Q: A phenylalanine on the target, ringed by binder side chains, marks this site on UV DNA damage endonuclease (uvsE) from Deinococcus radiodurans. The binder is a nanobody.

The target reads: MTSACEAVPQLGLVCLTVGPEVRFRTVTLSRYRALSPAEREAKLLDLYSSNIKTLRGAADYCAAHDIRLYRLSSSLFPMLDLAGDDTGAAVLTHLAPQLLEAGHAFTDAGVRLLMHPEQFIVLNSDRPEVRESSVRAMSAHARVMDGLGLARTPWNLLLLHGGKGGRGAELAALIPDLPDPVRLRLGLENDERAYSPAELLPICEATGTPLVFDAHHHVVHDKLPDQEDPSVREWVLRARATWQPPEWQVVHLSNGIEGPQDRRHSHLIADFPSAYADVPWIEVEAKGKEEAIAALRLMAPFKKD

The starting nanobody reads: EVQLVESGGRLVRTGGSLRLSCAASGFTFSDYTMAWFRQAPGKEREVVAAIFQSSRSTYHSDFVKGRFTISRDNAKNTVYLQMNSLKPEDTAVYYCAARSQWMQVDFTDAESYEYWGQGTQVTVSS

Predicted complex (target, then binder):
Amino acid sequence: MTSACEAVPQLGLVCLTVGPEVRFRTVTLSRYRALSPAEREAKLLDLYSSNIKTLRGAADYCAAHDIRLYRLSSSLFPMLDLAGDDTGAAVLTHLAPQLLEAGHAFTDAGVRLLMHPEQFIVLNSDRPEVRESSVRAMSAHARVMDGLGLARTPWNLLLLHGGKGGRGAELAALIPDLPDPVRLRLGLENDERAYSPAELLPICEATGTPLVFDAHHHVVHDKLPDQEDPSVREWVLRARATWQPPEWQVVHLSNGIEGPQDRRHSHLIADFPSAYADVPWIEVEAKGKEEAIAALRLMAPFKKD
Amino acid sequence: EVQLVESGGRLVRTGGSLRLSCAASGFTFSDYTMAWFRQAPGKEREVVAAIFQSSRSTYHSDFVKGRFTISRDNAKNTVYLQMNSLKPEDTAVYYCAARSQWMQVDFTDAESYEYWGQGTQVTVSS
């Protein structure tokens, strides 16, 4: 077991590169709605095909740069979850072989995939229509992960924050009823305001859901001086206990632009929390993306020699 | 300095239409979720519609679904609310609001929005 303690954390790339290598095409809702049904189909077929090719390129990029964790963009397939319009779903079904091949490119390269949806998802909302749209959106993301050939386990995580504050009991009650492709991949992350790690832990324990600890959010939520506060290590360990197996633990790393209390993400990571030194998987949430990873590799504990 | 400036609010008859605009400055507009909230006399502020930073995802509350449409033009740093089939219960002050993409709490909570306009009055007469 001591040899596992010599390994450094795997640093994950989030969604895209600052450079041109990993960039995805998009379309706005207003422009999409101006198209006829036939034009919508043609537009999404071209866009999805192009983004799947870029995903294959992202797998090559990760392999070439020794990146073993990659967060898929939740915006890869625009309009996939659009209510009343199944064009995206039909196009993605048509492209199933290409999507599966892209997923194999990542797994063959030893790259773990996860997703952290950024859409309007609040599973425990007090508004029925928000709950409905949230499940629809999560189901669409899970469909993408299934299409990539990814296992329905937290290895291929679908990560959310706790949602509407003061509704932890409702969150715990609804998780067992989520569709299996979502439920089996679900993780929860503490945020800077609505849900501390202390509030999420009992929900995670009750539902068998892994807790992703975010030290930056914790510091902002509790108004701590910085990420070296002793509670940061305590929460790394408590969160680890929610992972089965614990070697799958993911944490989030970010720094504030203007200091520890600034929730906006800096370009680079200047302050790596000592508490994270033995965490197996770290998503690097910096605006500098691959540049931030490269800079981190020059710092302890990553620096060689 | 961040500014959100609403315009377009006025008196209209039931069944009428109105388009609200909100011009934004002082931040990177494309990094922000934009929303319209409204507040009727004696009521709390409530979300009307929200639009993700890329315009790919929108939310419309059930009470305006099918009648109101949020949109944005990132080249003009402007968000819009097209209001059709107006009813007297739509009478309110309408506020433009912005929250950063890093804010990961319930988007329907007014408290999650960092920046607010001064509001524009919409009055729908019988």
């Amino acid at each position: 077991m001591t040899s596992a303690c010599e390994a450094v954390p795997q640093l994950g790339l989030v969604c895209l590169t600052v450079g041109p290598e990993v960039r995805f095409r998009t379309v706005t809702l207003s422009r999409y709605r101006a198209l006829s049904p036939a034009e919508r189909e043609a537009k999404l077929l071209d866009l999805y095909s192009s983004n799947i090719k870029t995903l294959r390129g992202a797998a090559d990029y990760c392999a070439a740069h020794d990146i073993r964790l990659y967060r898929l963009s939740s915006s890869l397939f625009p309009m996939l979850d659009l209510a009343g319009d199944d064009t995206g779903a039909a196009v993605l079904t048509h492209l199933a072989p290409q999507l599966l091949e892209a997923g194999h490119a990542f797994t063959d390269a030893g790259v773990r995939l996860l997703m952290h949806p950024e859409q309007f998802i609040v599973l425990n909302s007090d508004r029925p229509e928000v709950r409905e749209s949230s499940v629809r959106a999560m189901s669409a993301h899970a469909r993408v992960m299934d299409g990539l050939g990814l296992a329905r386990t937290p290895w291929n995580l679908l990560l959310l924050h706790g949602g509407k504050g003061g509704r932890g009991a409702e969150l715990a009650a609804l998780i067992p009823d989520l569709p299996d492709p979502v439920r089996l991949r679900l993780g929860l992350e503490n945020d800077e305001r609505a849900y501390s790690p202390a509030e999420l832990l009992p929900i995670c324990e009750a539902t068998g859901t892994p807790l992703v600890f975010d030290a930056h959010h914790h510091v902002v939520h509790d108004k701590l001086p910085d990420q070296e506060d002793p509670s940061v290590r305590e929460w790394v360990l408590r969160a680890r206990a929610t992972w089965q197996p614990p070697e799958w633990q993911v944490v989030h790393l970010s720094n504030g632009i203007e200091g520890p209390q600034d929730r906006r993400h800096s370009h680079l990571i200047a302050d790596f929390p000592s508490a994270y030194a033995d965490v197996p998987w770290i998503e690097v949430e910096a605006k500098g993306k691959e540049e931030a990873i490269a800079a981190l590799r020059l710092m302890a504990p990553f620096k060689k020699d | 300095e961040v500014q959100l400036v609403e315009s377009g609010g006025r008196l209209v008859r039931t069944g009428g239409s109105l388009r609200l605009s909100c011009a934004a400055s002082g931040f990177t507009f494309s990094d922000y979720t934009m929303a319209w909230f409204r507040q009727a006399p004696g009521k709390e502020r409530e979300v009307v519609a929200a639009i993700f930073q890329s315009s790919r995802s929108t939310y419309h509350s059930d009470f305006v679904k099918g009648r109101f449409t949020i949109s944005r033009d990132n080249a003009k740093n402007t968000v819009y609310l097209q209001m059709n089939s107006l009813k007297p219960e739509d009478t309110a002050v309408y506020y433009c609001a912005a929250r950063s993409q890093w804010m990961q709490v319930d988007f329907t909570d007014a408290e999650s929005y960092e920046y607010w306009g001064q509001g524009t009055q919409v009055t729908v007469s019988s």

How should I read the comparisons?

A: Every structure and binding effect here comes from computation, not measurement. Each mutant is compared with the template, meaning the best design so far. Numbering runs sequentially along each chain, with no antibody scheme, which makes that phenylalanine F120.

Q: Does Q53W, in CDR2, make the nanobody a weaker binder?

A: Not weaker; predicted stronger, in fact, so this becomes the template. Glutamine and tryptophan both only graze target E118, and binder S55 loses its packing against target T28. The contacts don't explain the gain.

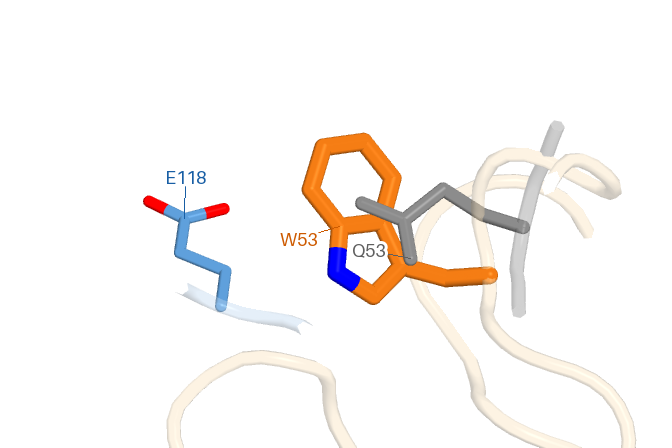
Q53W beside target E118, with the old side chain gray, the new one orange and target residues blue. In every panel, a dashed line is a polar contact in that particular model; some don't hold up in repeat predictions, and the text doesn't count them.

Q: With T33V/M103Q, in CDR1 and CDR3, is binding tightened or loosened?

A: Greatly loosened, by the look of the prediction, so the template stays. Binder residue 33 rests on target F120 either way. M103 brushes target E192, R193 and R263, whereas Q103 hydrogen-bonds to H116 and H161 in a shifted pose, and binder R56 loses its bond to target S75. Neither swap can be blamed alone.

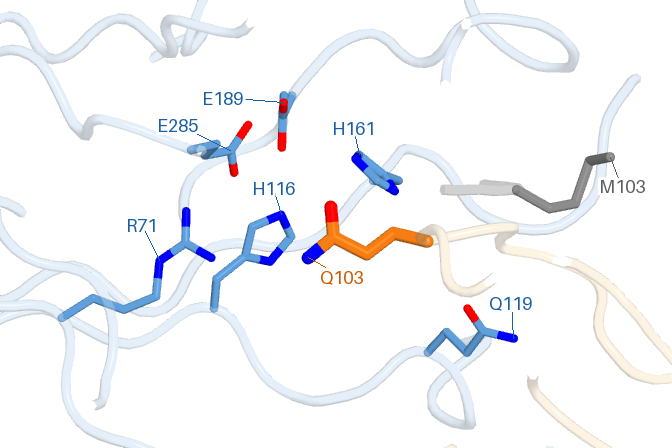
M103Q, with the old binder laid onto the new pose, near target H116, Q119 and H161.

Q: Is R56Y/D109Y, in CDR2 and CDR3, a gain or a loss for binding?

A: A large predicted loss, and it is dropped. In the template, R56 lies against target T26 and hydrogen-bonds to S75, while D109 forms a salt bridge with target K164. The mutant has no reliable pose. Tyrosine cannot replace that salt bridge, which may be part of the cost.

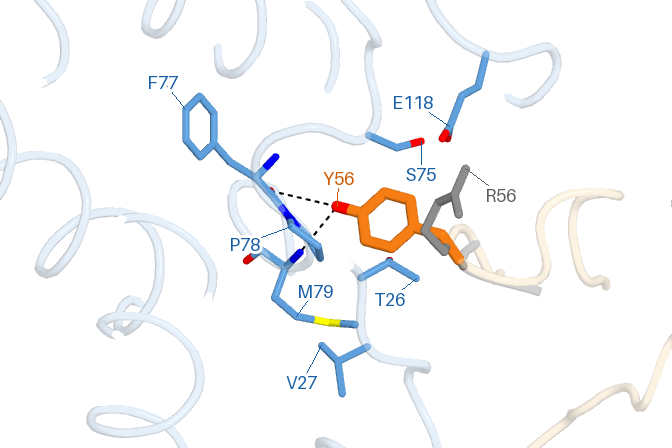
R56Y among target T26, S75, P78 and their neighbours.

Q: Does the CDR3 charge reversal E111K weaken binding?

A: Not weaker, just about equivalent as modelled, so E111 stays. The glutamate only skims target R193 in this template, and the lysine makes a backbone hydrogen bond to it. Such a bond needs no particular charge, which may be why the reversal is tolerated.

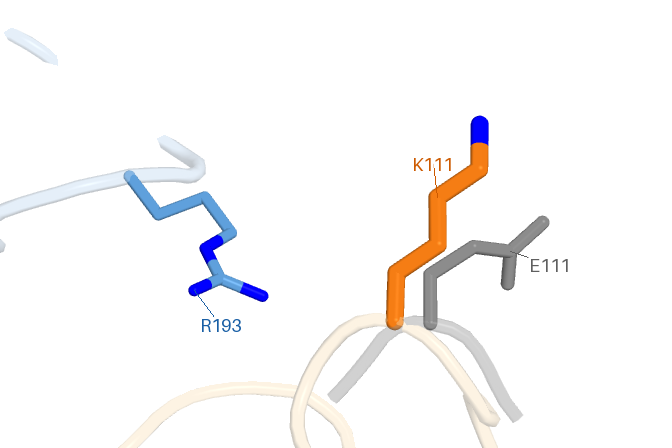
E111K next to target R193.

Q: Does W102Y/M103E, in CDR3, tighten or loosen binding?

A: It tightens it, going by the prediction, and both swaps enter the template. Y102 keeps the tryptophan's packing against target R263, R264 and H265, though not K287. Where methionine made only glancing contact, E103 forms salt bridges with target R193 and R263. An acid between two arginines is a plausible source of the gain, but the swaps arrive together.

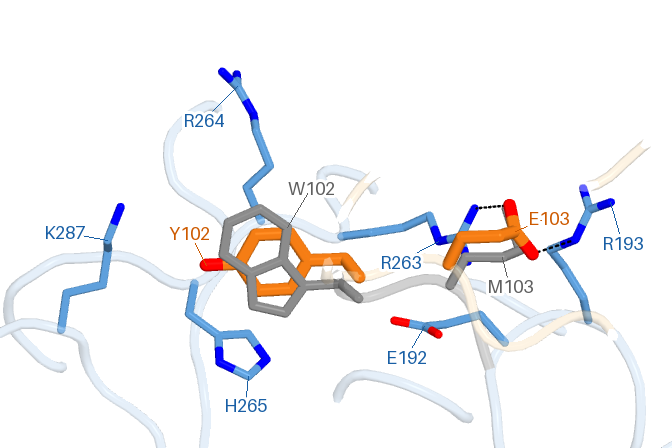
W102Y/M103E with target R193, R263, R264, H265 and K287.

Q: Would you call S55Q, in CDR2, a gain or a loss?

A: Seemingly neither; a computed wash, and S55 stays. Both side chains hardly reach target T28, so this position probably contributes little.

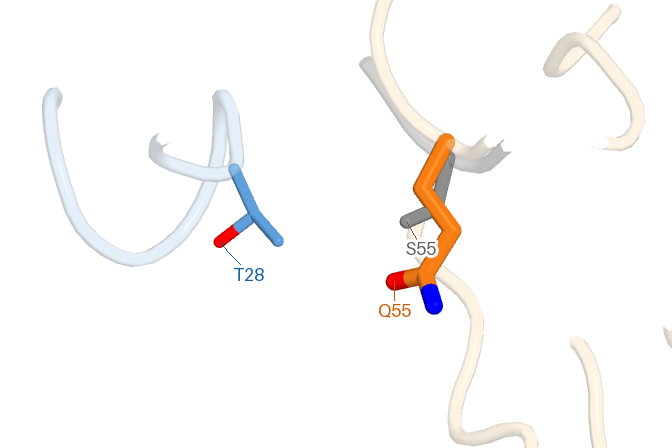
S55Q beside target T28.

Q: Is the nanobody a weaker binder with F107L, in CDR3?

A: Yes, it is predicted to be far weaker, and the template keeps F107. That ring nestles against target F120, V122 and V130, a hydrophobic patch. With leucine, no dependable pose emerges. Leucine is also hydrophobic, so the patch appears to need the size or flat face of the ring.

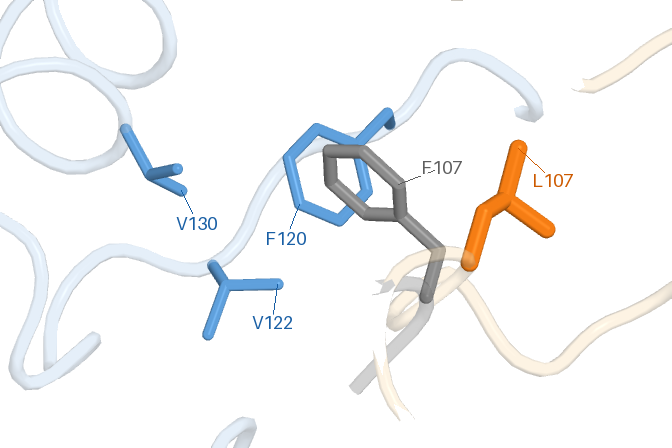
F107L against target F120, V122 and V130.

Q: With V105T, also in CDR3, is binding tightened or loosened?

A: Tightened, by the look of the model, so T105 is carried forward. Valine leans on target R193, and threonine on A194. Threonine is similar in size but carries a hydroxyl, which may suit these largely polar surroundings. A like-charge approach between binder K65 and target R136 also disappears, as do framework contacts with target S30 and R33, so the cause is uncertain.

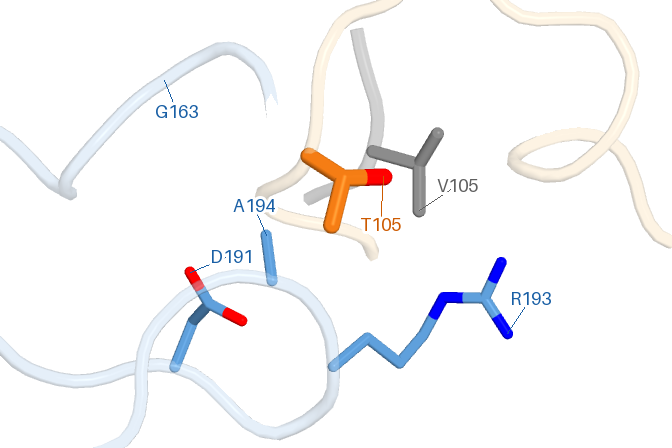
V105T among target G163, D191, R193 and A194.

Q: Is Y59Q/Y102D/T105H, spanning CDR2 and CDR3, a gain or a loss?

A: A heavy loss in the prediction, leaving the template unchanged. Y59 covers target F120 and V130 and hydrogen-bonds to E129, while Q59 scarcely meets F120. D102 hydrogen-bonds to target H265 but gives up the tyrosine's packing along R263 to H265. H105 trades target A194 for bonds to E192 and R263. The pose is different, and the new polar contacts apparently don't make up for two lost rings.

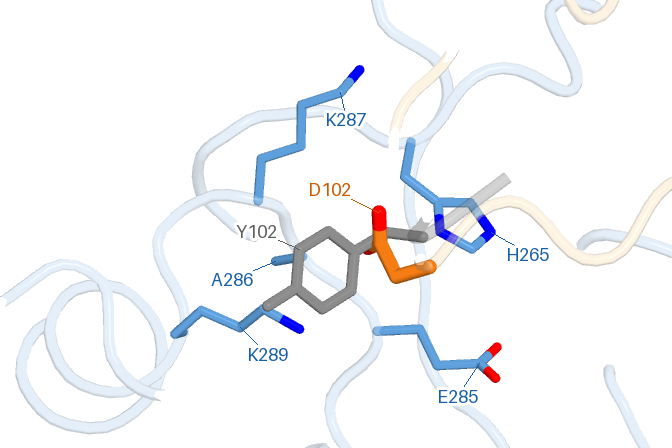
Y102D, with the old binder laid onto the new pose, near target H265, E285 and K287.

Q: Does I51V/S57I/Y59L, all in CDR2, make a weaker binder?

A: Yes, a much weaker one as computed, and none of it is kept. Position 51 loses its faint touch on target F120. I57 and L59 still reach F120, but S57's hydrogen bond to target Q119 is gone, along with Y59's hold on target E129 and V130. Binder T33 and A50 also leave F120, suggesting that the swaps together disturb the fit around that ring.

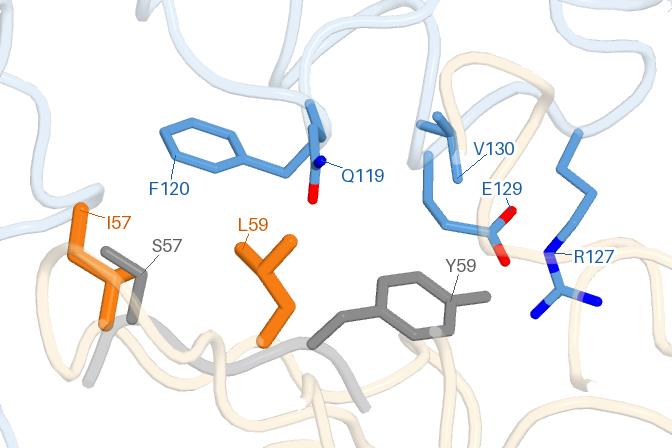
S57I/Y59L with target Q119, F120, R127, E129 and V130.

Q: And E103W, in CDR3: tighter or looser?

A: Far looser, the prediction says, so E103 stays. Tryptophan lies against target R193 and R263 but cannot form the glutamate's salt bridges. As this swap comes alone, it is good evidence that these arginines favor negative charge over bulk.

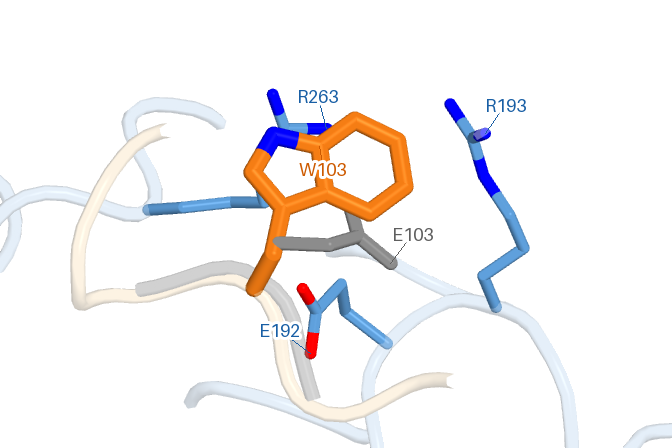
E103W beside target E192, R193 and R263.

Q: Does F52S/Y59F/Q104K, in CDR2 and CDR3, count as a gain or a loss?

A: A predicted gain, and it becomes the template. Q104 sits against target H161 and D191, hydrogen-bonding to H161. K104 lacks that bond but keeps the packing, reaches H217 and forms a salt bridge with E192, a sensible match for an acidic spot. S52 retains target Q119 and F120 while losing E118. F59 stays on target F120 and V130 without the tyrosine's bond to E129. The credit can't be divided among the three.

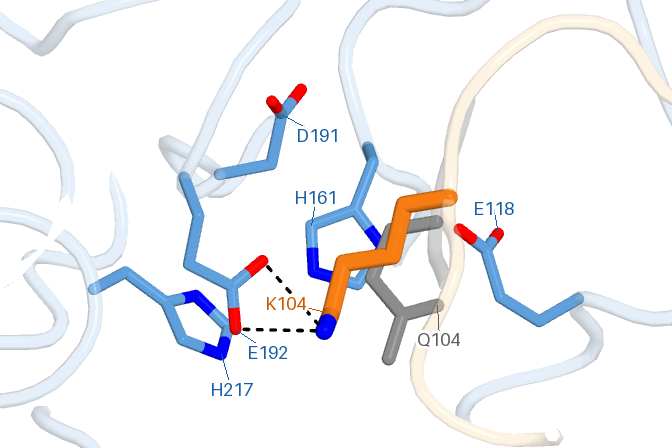
Q104K among target E118, H161, D191, E192 and H217.

Q: Does K104G, in CDR3, leave the binder weaker?

A: Yes, it is expected to be far weaker, so K104 remains. Glycine removes the side chain that spans target H161, D191 and H217 and pairs with E192, and no trustworthy pose results. Lost charge, lost packing and a floppier loop could all contribute.

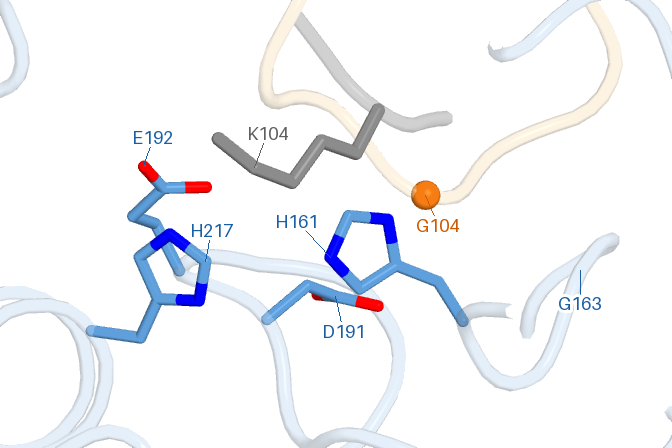
K104G with target H161, G163, D191, E192 and H217.

Q: With I51Y, in CDR2, is binding tightened or loosened?

A: Loosened, as modelled, and I51 is retained. Isoleucine grazes target F120, and tyrosine adds only light brushes with T28, L29 and S30. New hydrogen bonds appear elsewhere in CDR2, but binder D62 loses its bond to target E129, and binder T69 its packing on S30. The larger ring may nudge its neighbours without gaining a firm seat itself.

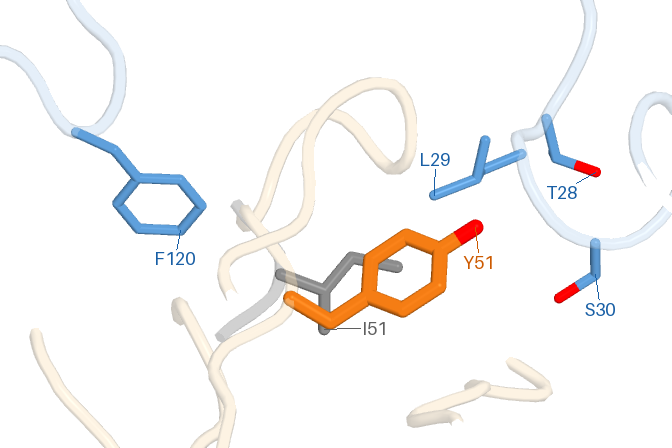
I51Y near target T28, L29, S30 and F120.

Q: Which design comes out best overall?

A: The one carrying F52S/Q53W/Y59F/W102Y/M103E/Q104K/V105T. It is predicted to bind far better than the start, and its interface is modelled with confidence.

Its sequence is: EVQLVESGGRLVRTGGSLRLSCAASGFTFSDYTMAWFRQAPGKEREVVAAISWSSRSTFHSDFVKGRFTISRDNAKNTVYLQMNSLKPEDTAVYYCAARSQYEKTDFTDAESYEYWGQGTQVTVSS

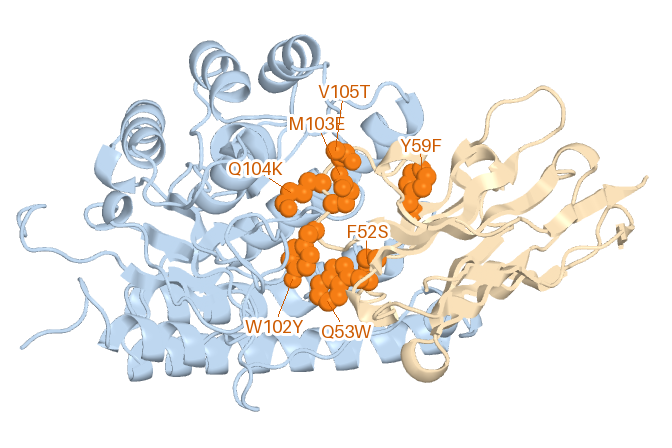
The whole final complex, with the target pale blue, the binder pale orange and side chains that differ from the start as orange spheres.

Q: So what does this target want from a binder?

A: The predictions favor a close fit around target F120 and its hydrophobic neighbours: aromatic rings at binder 107 and probably 59, with small side chains at 33, 50 and 57. Serine at 52 and tryptophan at 53 belong to the best design, though their advantages are unclear from the contacts.

In CDR3, they favor charges matched one spot at a time: binder E103 between target R193 and R263, binder K104 at target E192, and binder D106 and D109 at target K164. A ring at 102 lies along target R263 to H265, and threonine is preferred to valine at 105.

They argue against shrinking F107 to leucine, replacing the charge at 103 with bulk, stripping the side chain from 104 or putting tyrosine at 51. Removing the rings at 59 and 102, or the charges at 56 and 109, also looks risky, though that evidence comes only from combined swaps. Positions 55 and 111 appear to leave room for change.